The surface covered by this antibody Fv comprised several strands and adjoining loops of a sulfatase-modifying factor enzyme domain-containing protein from Demequina, where acidic side chains lay among small hydrophobic and aromatic ones. All structures and binding effects described here were computed, and none should be taken as an experimental result.

Target sequence: MEDLTEAGHLARWNGSHYIVSAPTGIQLGSLELVGDVWEWAEFTSEYDRGVEVADRSFDSPEEALHAMLEWGGWLV

Starting Fv: VH: QVQLVQSGAEVKKPGASVKVSCKASGYIFTLRDINWVRQAPGQGLEWMGEIDPYSGDTYYDEKFQGRVTMTRDTSISTAYMELSRLRSDDTAVYYCARKTFLLGSQFYYWGQGTTVTVSS VL: DIQMTQSPSFLSASVGDRVTITCRASQSISIYLAWYQQKPEKAPKRLIYKASSLDSGVPSRFSGSGSGTEFTLTISSLQPEDFATYYCQQNYNNPLTFGQGTKLEIK

Binder residues carry the prefix HC (heavy chain) or LC (light chain), and unprefixed residues belong to the target. Numbering is sequential along each chain. Each variant was compared with the parent sequence, meaning the best design up to that point.

The first variant, HC Y54G + HC S55T, replaced a CDR-H2 tyrosine resting on target R49 and a serine with no stable contact. It was predicted to match the parent sequence, which was retained. Neither new residue engaged the target, while LC K50 gained a hydrogen bond to the D55 backbone. The tyrosine's packing was apparently dispensable or compensated.

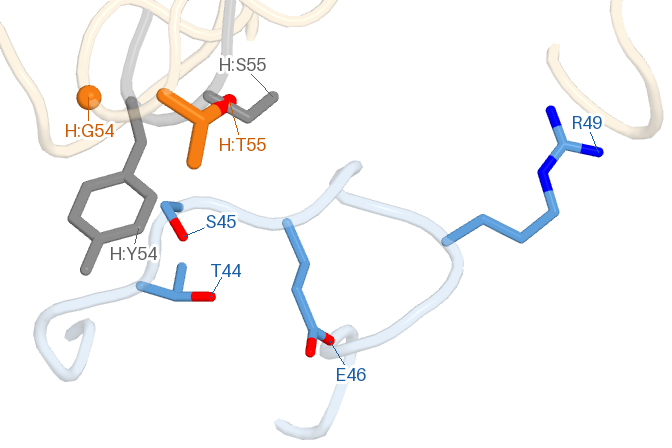
HC Y54G + HC S55T near target E46 and R49, with old side chains in gray, new ones in orange and target residues in blue. In every panel, a dashed line is a polar contact in that particular model; only those that persist from model to model count as bonds in the text.

HC R32Y + HC R98D + HC G104L replaced arginines salt-bridged to E52 and E32, respectively, and a glycine that grazed E52. The predicted consequence was greatly weakened binding, with no reliable placement of the Fv. Losing positive charge and setting an aspartate near E32 probably suited this acidic surface poorly, although the replacements were not separated.

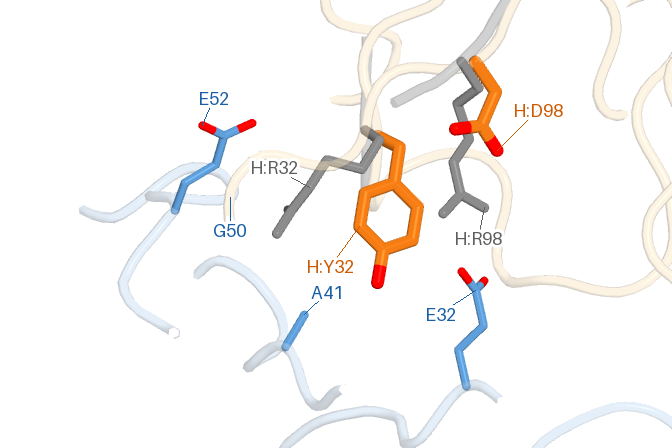
HC R32Y + HC R98D superimposed on the parent pose, with target E32 and E52.

In HC I28F + HC L103R + LC I31N, the original HC isoleucine lay against F43, the leucine touched E52 and shared a backbone hydrogen bond with A54, and the LC isoleucine had no lasting contact. This form was predicted to perform far better than the parent sequence and took its place. In a shifted pose, HC F28 reached Q27 and S30 as well as F43. HC R103 kept the A54 bond, formed a salt bridge with E52, hydrogen-bonded to the V53 backbone and lay against V53 and D55, while LC N31 stayed unengaged. Broader packing and charge pairing may both have contributed.

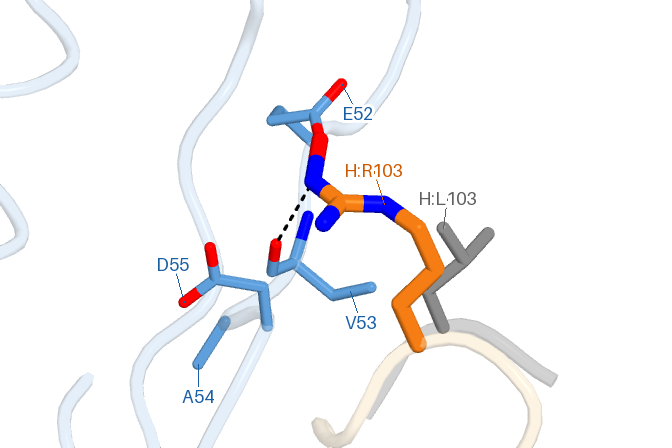
HC L103R with target E52, V53, A54 and D55.

HC L31Y + HC L102R exchanged a leucine nestled among G29, S30, A41, F43 and V51 and another that lay on D55 and R56, its backbone bonded to E39. The variant was predicted to underperform the parent sequence by a wide margin, and its pose was uncertain. Tyrosine may have crowded the hydrophobic patch, or arginine may have been repelled by R56.

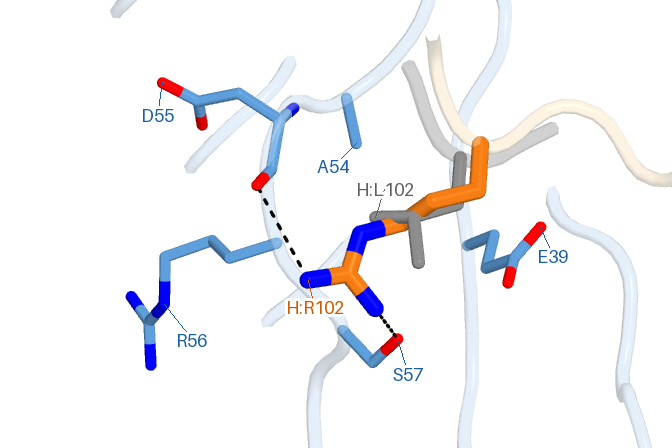
HC L102R with target E39, D55 and R56.

LC S56N altered a CDR-L2 serine that touched G35 and hydrogen-bonded to D36. Modelled binding weakened sharply. Asparagine still bonded to D36 but packed there instead of on G35, and HC R32 and HC R103 lost their packing on V53. These modest changes did not readily explain so large an effect.

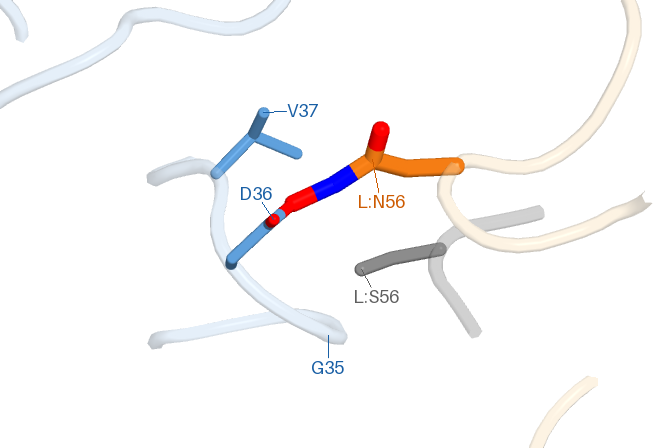
LC S56N with target G35, D36 and V37.

HC Y27S + HC F101K replaced a tyrosine that only brushed H17 and E32, and a CDR-H3 phenylalanine that contacted S30, E32, E39, W40 and A41 while its backbone bonded to E39 and A54. This form was predicted to perform far worse than the parent sequence. No dependable pose emerged, plausibly because a charged, flexible side chain could not fill the ring's site, though the serine may have contributed.

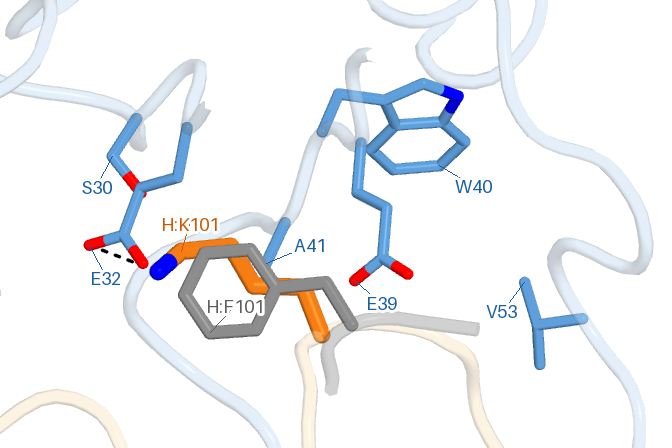
HC F101K with target E32, E39, W40 and A41.

HC F28W enlarged the CDR-H1 ring lying on Q27, S30 and F43. It outperformed the parent sequence in the predictions and was carried forward. Tryptophan kept Q27 and F43 and exchanged S30 for I19 and G29, suggesting that the broader indole covered this patch more fully.

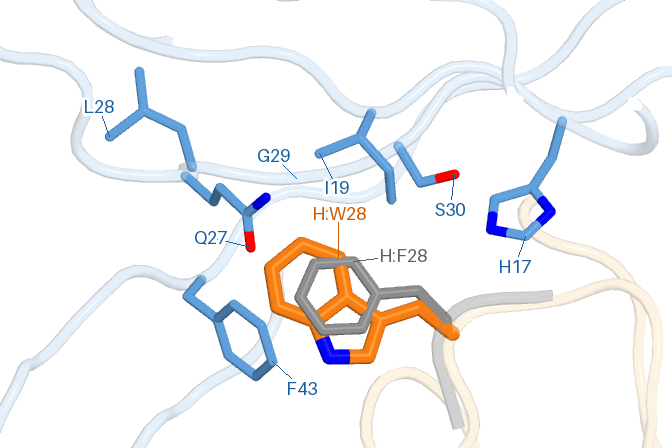
HC F28W with target I19, Q27, G29, S30 and F43.

HC Y27Q + HC L102H changed the tyrosine at the fringe of H17 and E32 and the leucine on D55 and R56. The computed consequence was much weaker binding, without a trustworthy pose. Histidine may have been a poor substitute for aliphatic packing, but its effect could not be separated from the glutamine's.

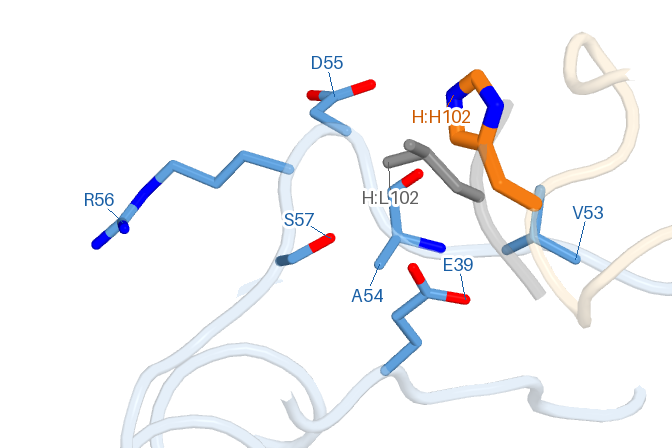
HC L102H superimposed on the parent pose, with target E39, D55 and R56.

LC S56L replaced the serine that lay against G35 and hydrogen-bonded to the side chain and backbone of D36. This form performed far worse than the parent sequence in the predictions. Leucine touched both residues but made no hydrogen bond. Since asparagine had kept a bond and also fared badly, small size probably mattered beside this loop.

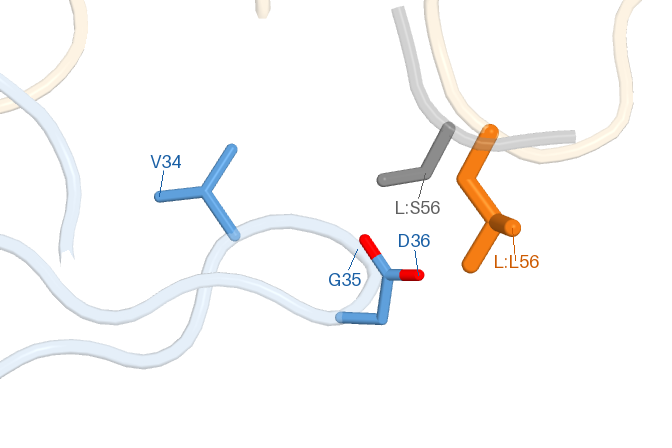
LC S56L with target V34, G35 and D36.

HC L102M + HC R103W replaced the leucine on D55 and R56 and the arginine then salt-bridged to E52 and D55. The pair was predicted to fall well short of the parent sequence. Methionine kept the leucine's packing and added E39, but lost the backbone bond to it. Tryptophan retained the V53 packing and A54 bond while forfeiting the salt bridges and the V53 hydrogen bond, making lost charge pairing a likely contributor.

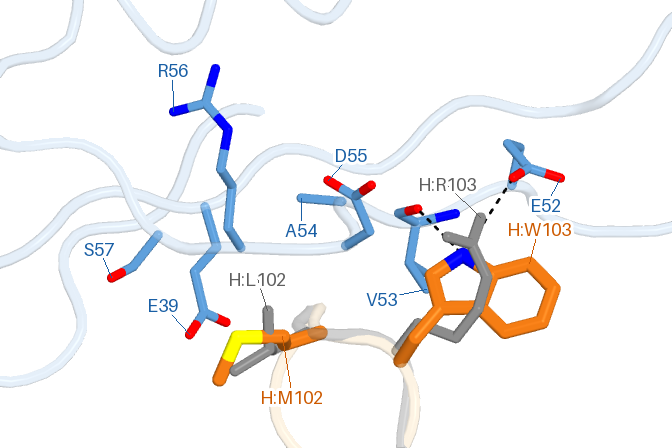
HC L102M + HC R103W with target E39, E52, V53, D55 and R56.

HC Y108L substituted the CDR-H3 tyrosine resting on V34. Predicted binding was greatly weakened, and the complex could not be placed with confidence. Hydrophobicity alone seemed insufficient here, perhaps because the ring also supported the loop's shape.

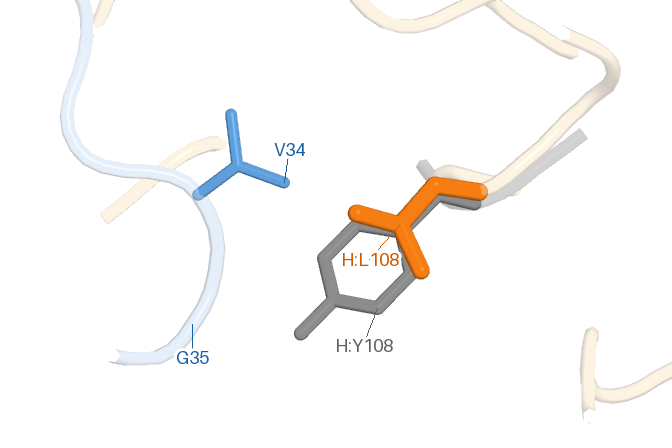
HC Y108L with target V34 and G35.

HC R98H changed only the arginine paired with E32. This form was expected to bind far less well than the parent sequence and had no reliable pose. Histidine is shorter and mostly uncharged, so the result, like that of the aspartate-containing variant, suggested a need for a long cationic side chain.

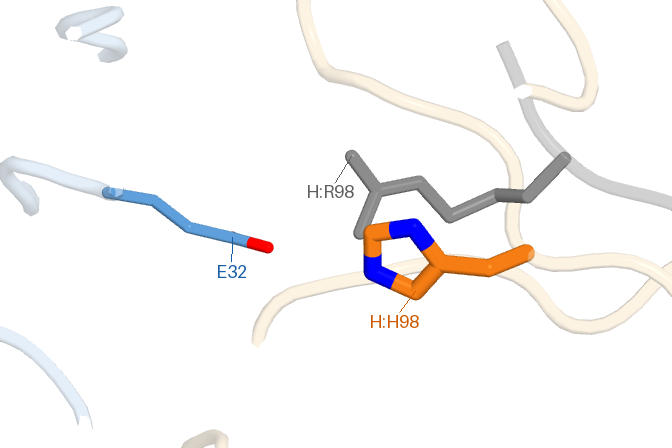
HC R98H with target E32.

HC T30Y + HC Q106G replaced a threonine in marginal contact with F43 and V51 and a glutamine with no persistent partner on the target. The variant was predicted to outperform the parent sequence and succeeded it. Tyrosine settled against F43, while glycine made no stable contact. Elsewhere, HC L31 gained packing on S30 and HC L102 on E39, and LC S56 traded a hydrogen bond to D36 for packing. Either aromatic contact or altered loop flexibility could have helped.

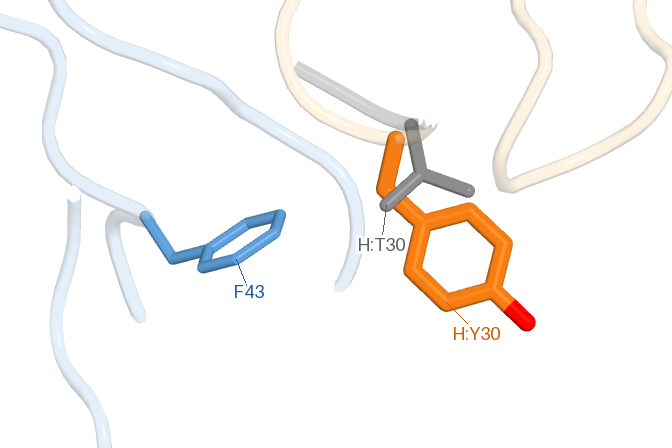
HC T30Y with target F43.

HC L102G removed the side chain now lying across E39, D55 and R56. The consequence was a large loss of predicted binding and an unresolved pose. Glycine presumably gave up that packing and loosened a backbone that had bonded to E39.

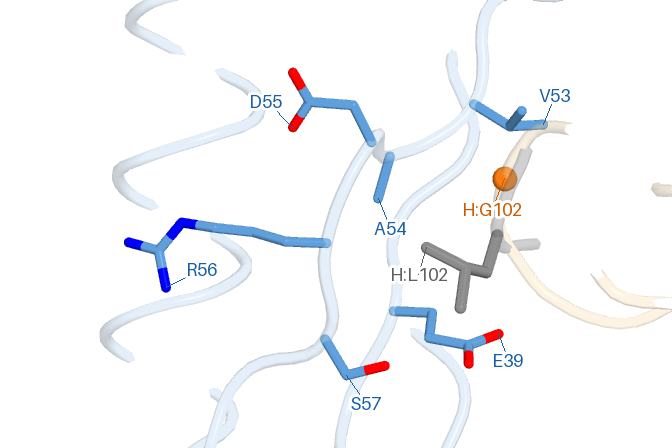
HC L102G superimposed on the parent pose, with target E39, D55 and R56.

HC F101Y added a hydroxyl to the ring surrounded by S30, E32, E39, W40 and A41. This form was computed to perform far worse than the parent sequence, with no convincing pose. The site probably lacked room or a bonding partner for a polar group, consistent with the lysine-containing variant.

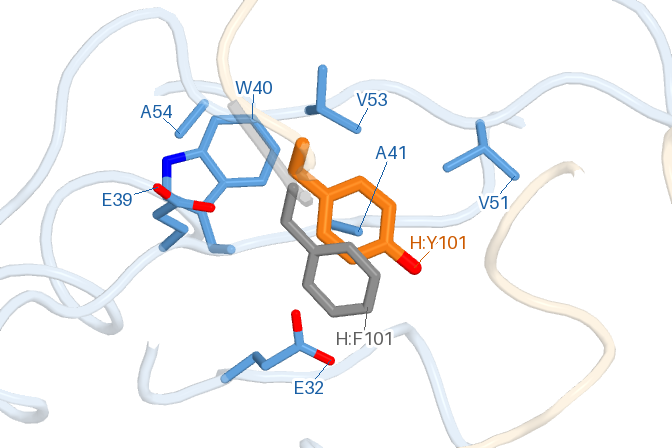
HC F101Y superimposed on the parent pose, with target E32, E39, W40 and A41.

HC Y27S + HC L31W + HC F101M replaced the tyrosine skirting H17 and E32, the leucine on S30, A41, F43 and V51, and the same enclosed phenylalanine. The set was predicted to underperform the parent sequence severely. Serine bonded to N14, tryptophan lay on H17, I19 and F43, and methionine kept most of the ring's contacts but lost S30 and the A54 backbone bond. HC G26 also lost its bonds to S16 and H17, and HC W28 its contact with I19, suggesting that added bulk displaced CDR-H1, although no single cause was isolated.

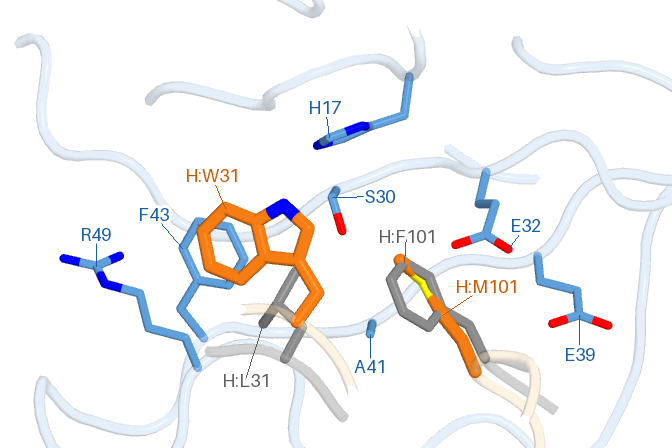
HC L31W + HC F101M with target H17, E32, E39, A41 and F43.

HC W28M + HC Y54W exchanged the tryptophan on I19, Q27, G29 and F43 and the tyrosine on R49. Predicted binding was roughly preserved, and the parent sequence was kept. Methionine covered the same patch plus S30, and the new tryptophan stayed on R49. Coverage may therefore have mattered more than aromaticity at HC 28, unless the replacements offset one another.

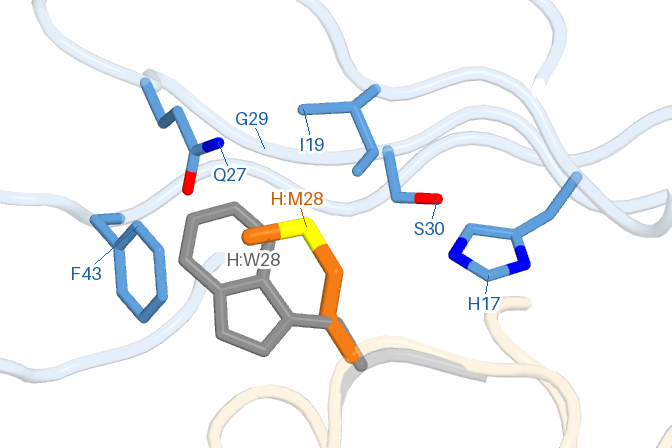
HC W28M with target I19, Q27, G29, S30 and F43.

The best design overall differed from the start by HC I28W + HC T30Y + HC L103R + HC Q106G + LC I31N. It was predicted to bind far better than the starting Fv, with a confidently modelled interface.

Final Fv: VH: QVQLVQSGAEVKKPGASVKVSCKASGYWFYLRDINWVRQAPGQGLEWMGEIDPYSGDTYYDEKFQGRVTMTRDTSISTAYMELSRLRSDDTAVYYCARKTFLRGSGFYYWGQGTTVTVSS VL: DIQMTQSPSFLSASVGDRVTITCRASQSISNYLAWYQQKPEKAPKRLIYKASSLDSGVPSRFSGSGSGTEFTLTISSLQPEDFATYYCQQNYNNPLTFGQGTKLEIK

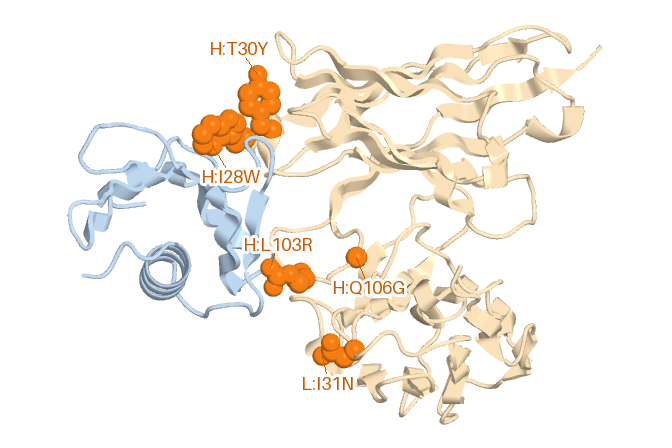
The final complex, with the target in pale blue, the binder in pale orange and side chains that differ from the start as orange spheres.

Taken together, the predictions favored an interface carried by CDR-H3 and CDR-H1. In CDR-H3, they favored arginines at HC 98 and HC 103 facing E32 and E52, phenylalanine at HC 101, leucine at HC 102 and tyrosine at HC 108, with backbone hydrogen bonds to E39 and A54. In CDR-H1, they favored broad packing around F43, supplied by a large hydrophobic residue at HC 28, leucine at HC 31 and possibly tyrosine at HC 30. Serine was preferred at LC 56 beside G35 and D36, whereas HC 54 appeared tolerant. Variants were disfavored when they removed those arginines, put a polar group at HC 101, stripped the side chain from HC 102 or the ring from HC 108, or added bulk at LC 56 or, less certainly, HC 31.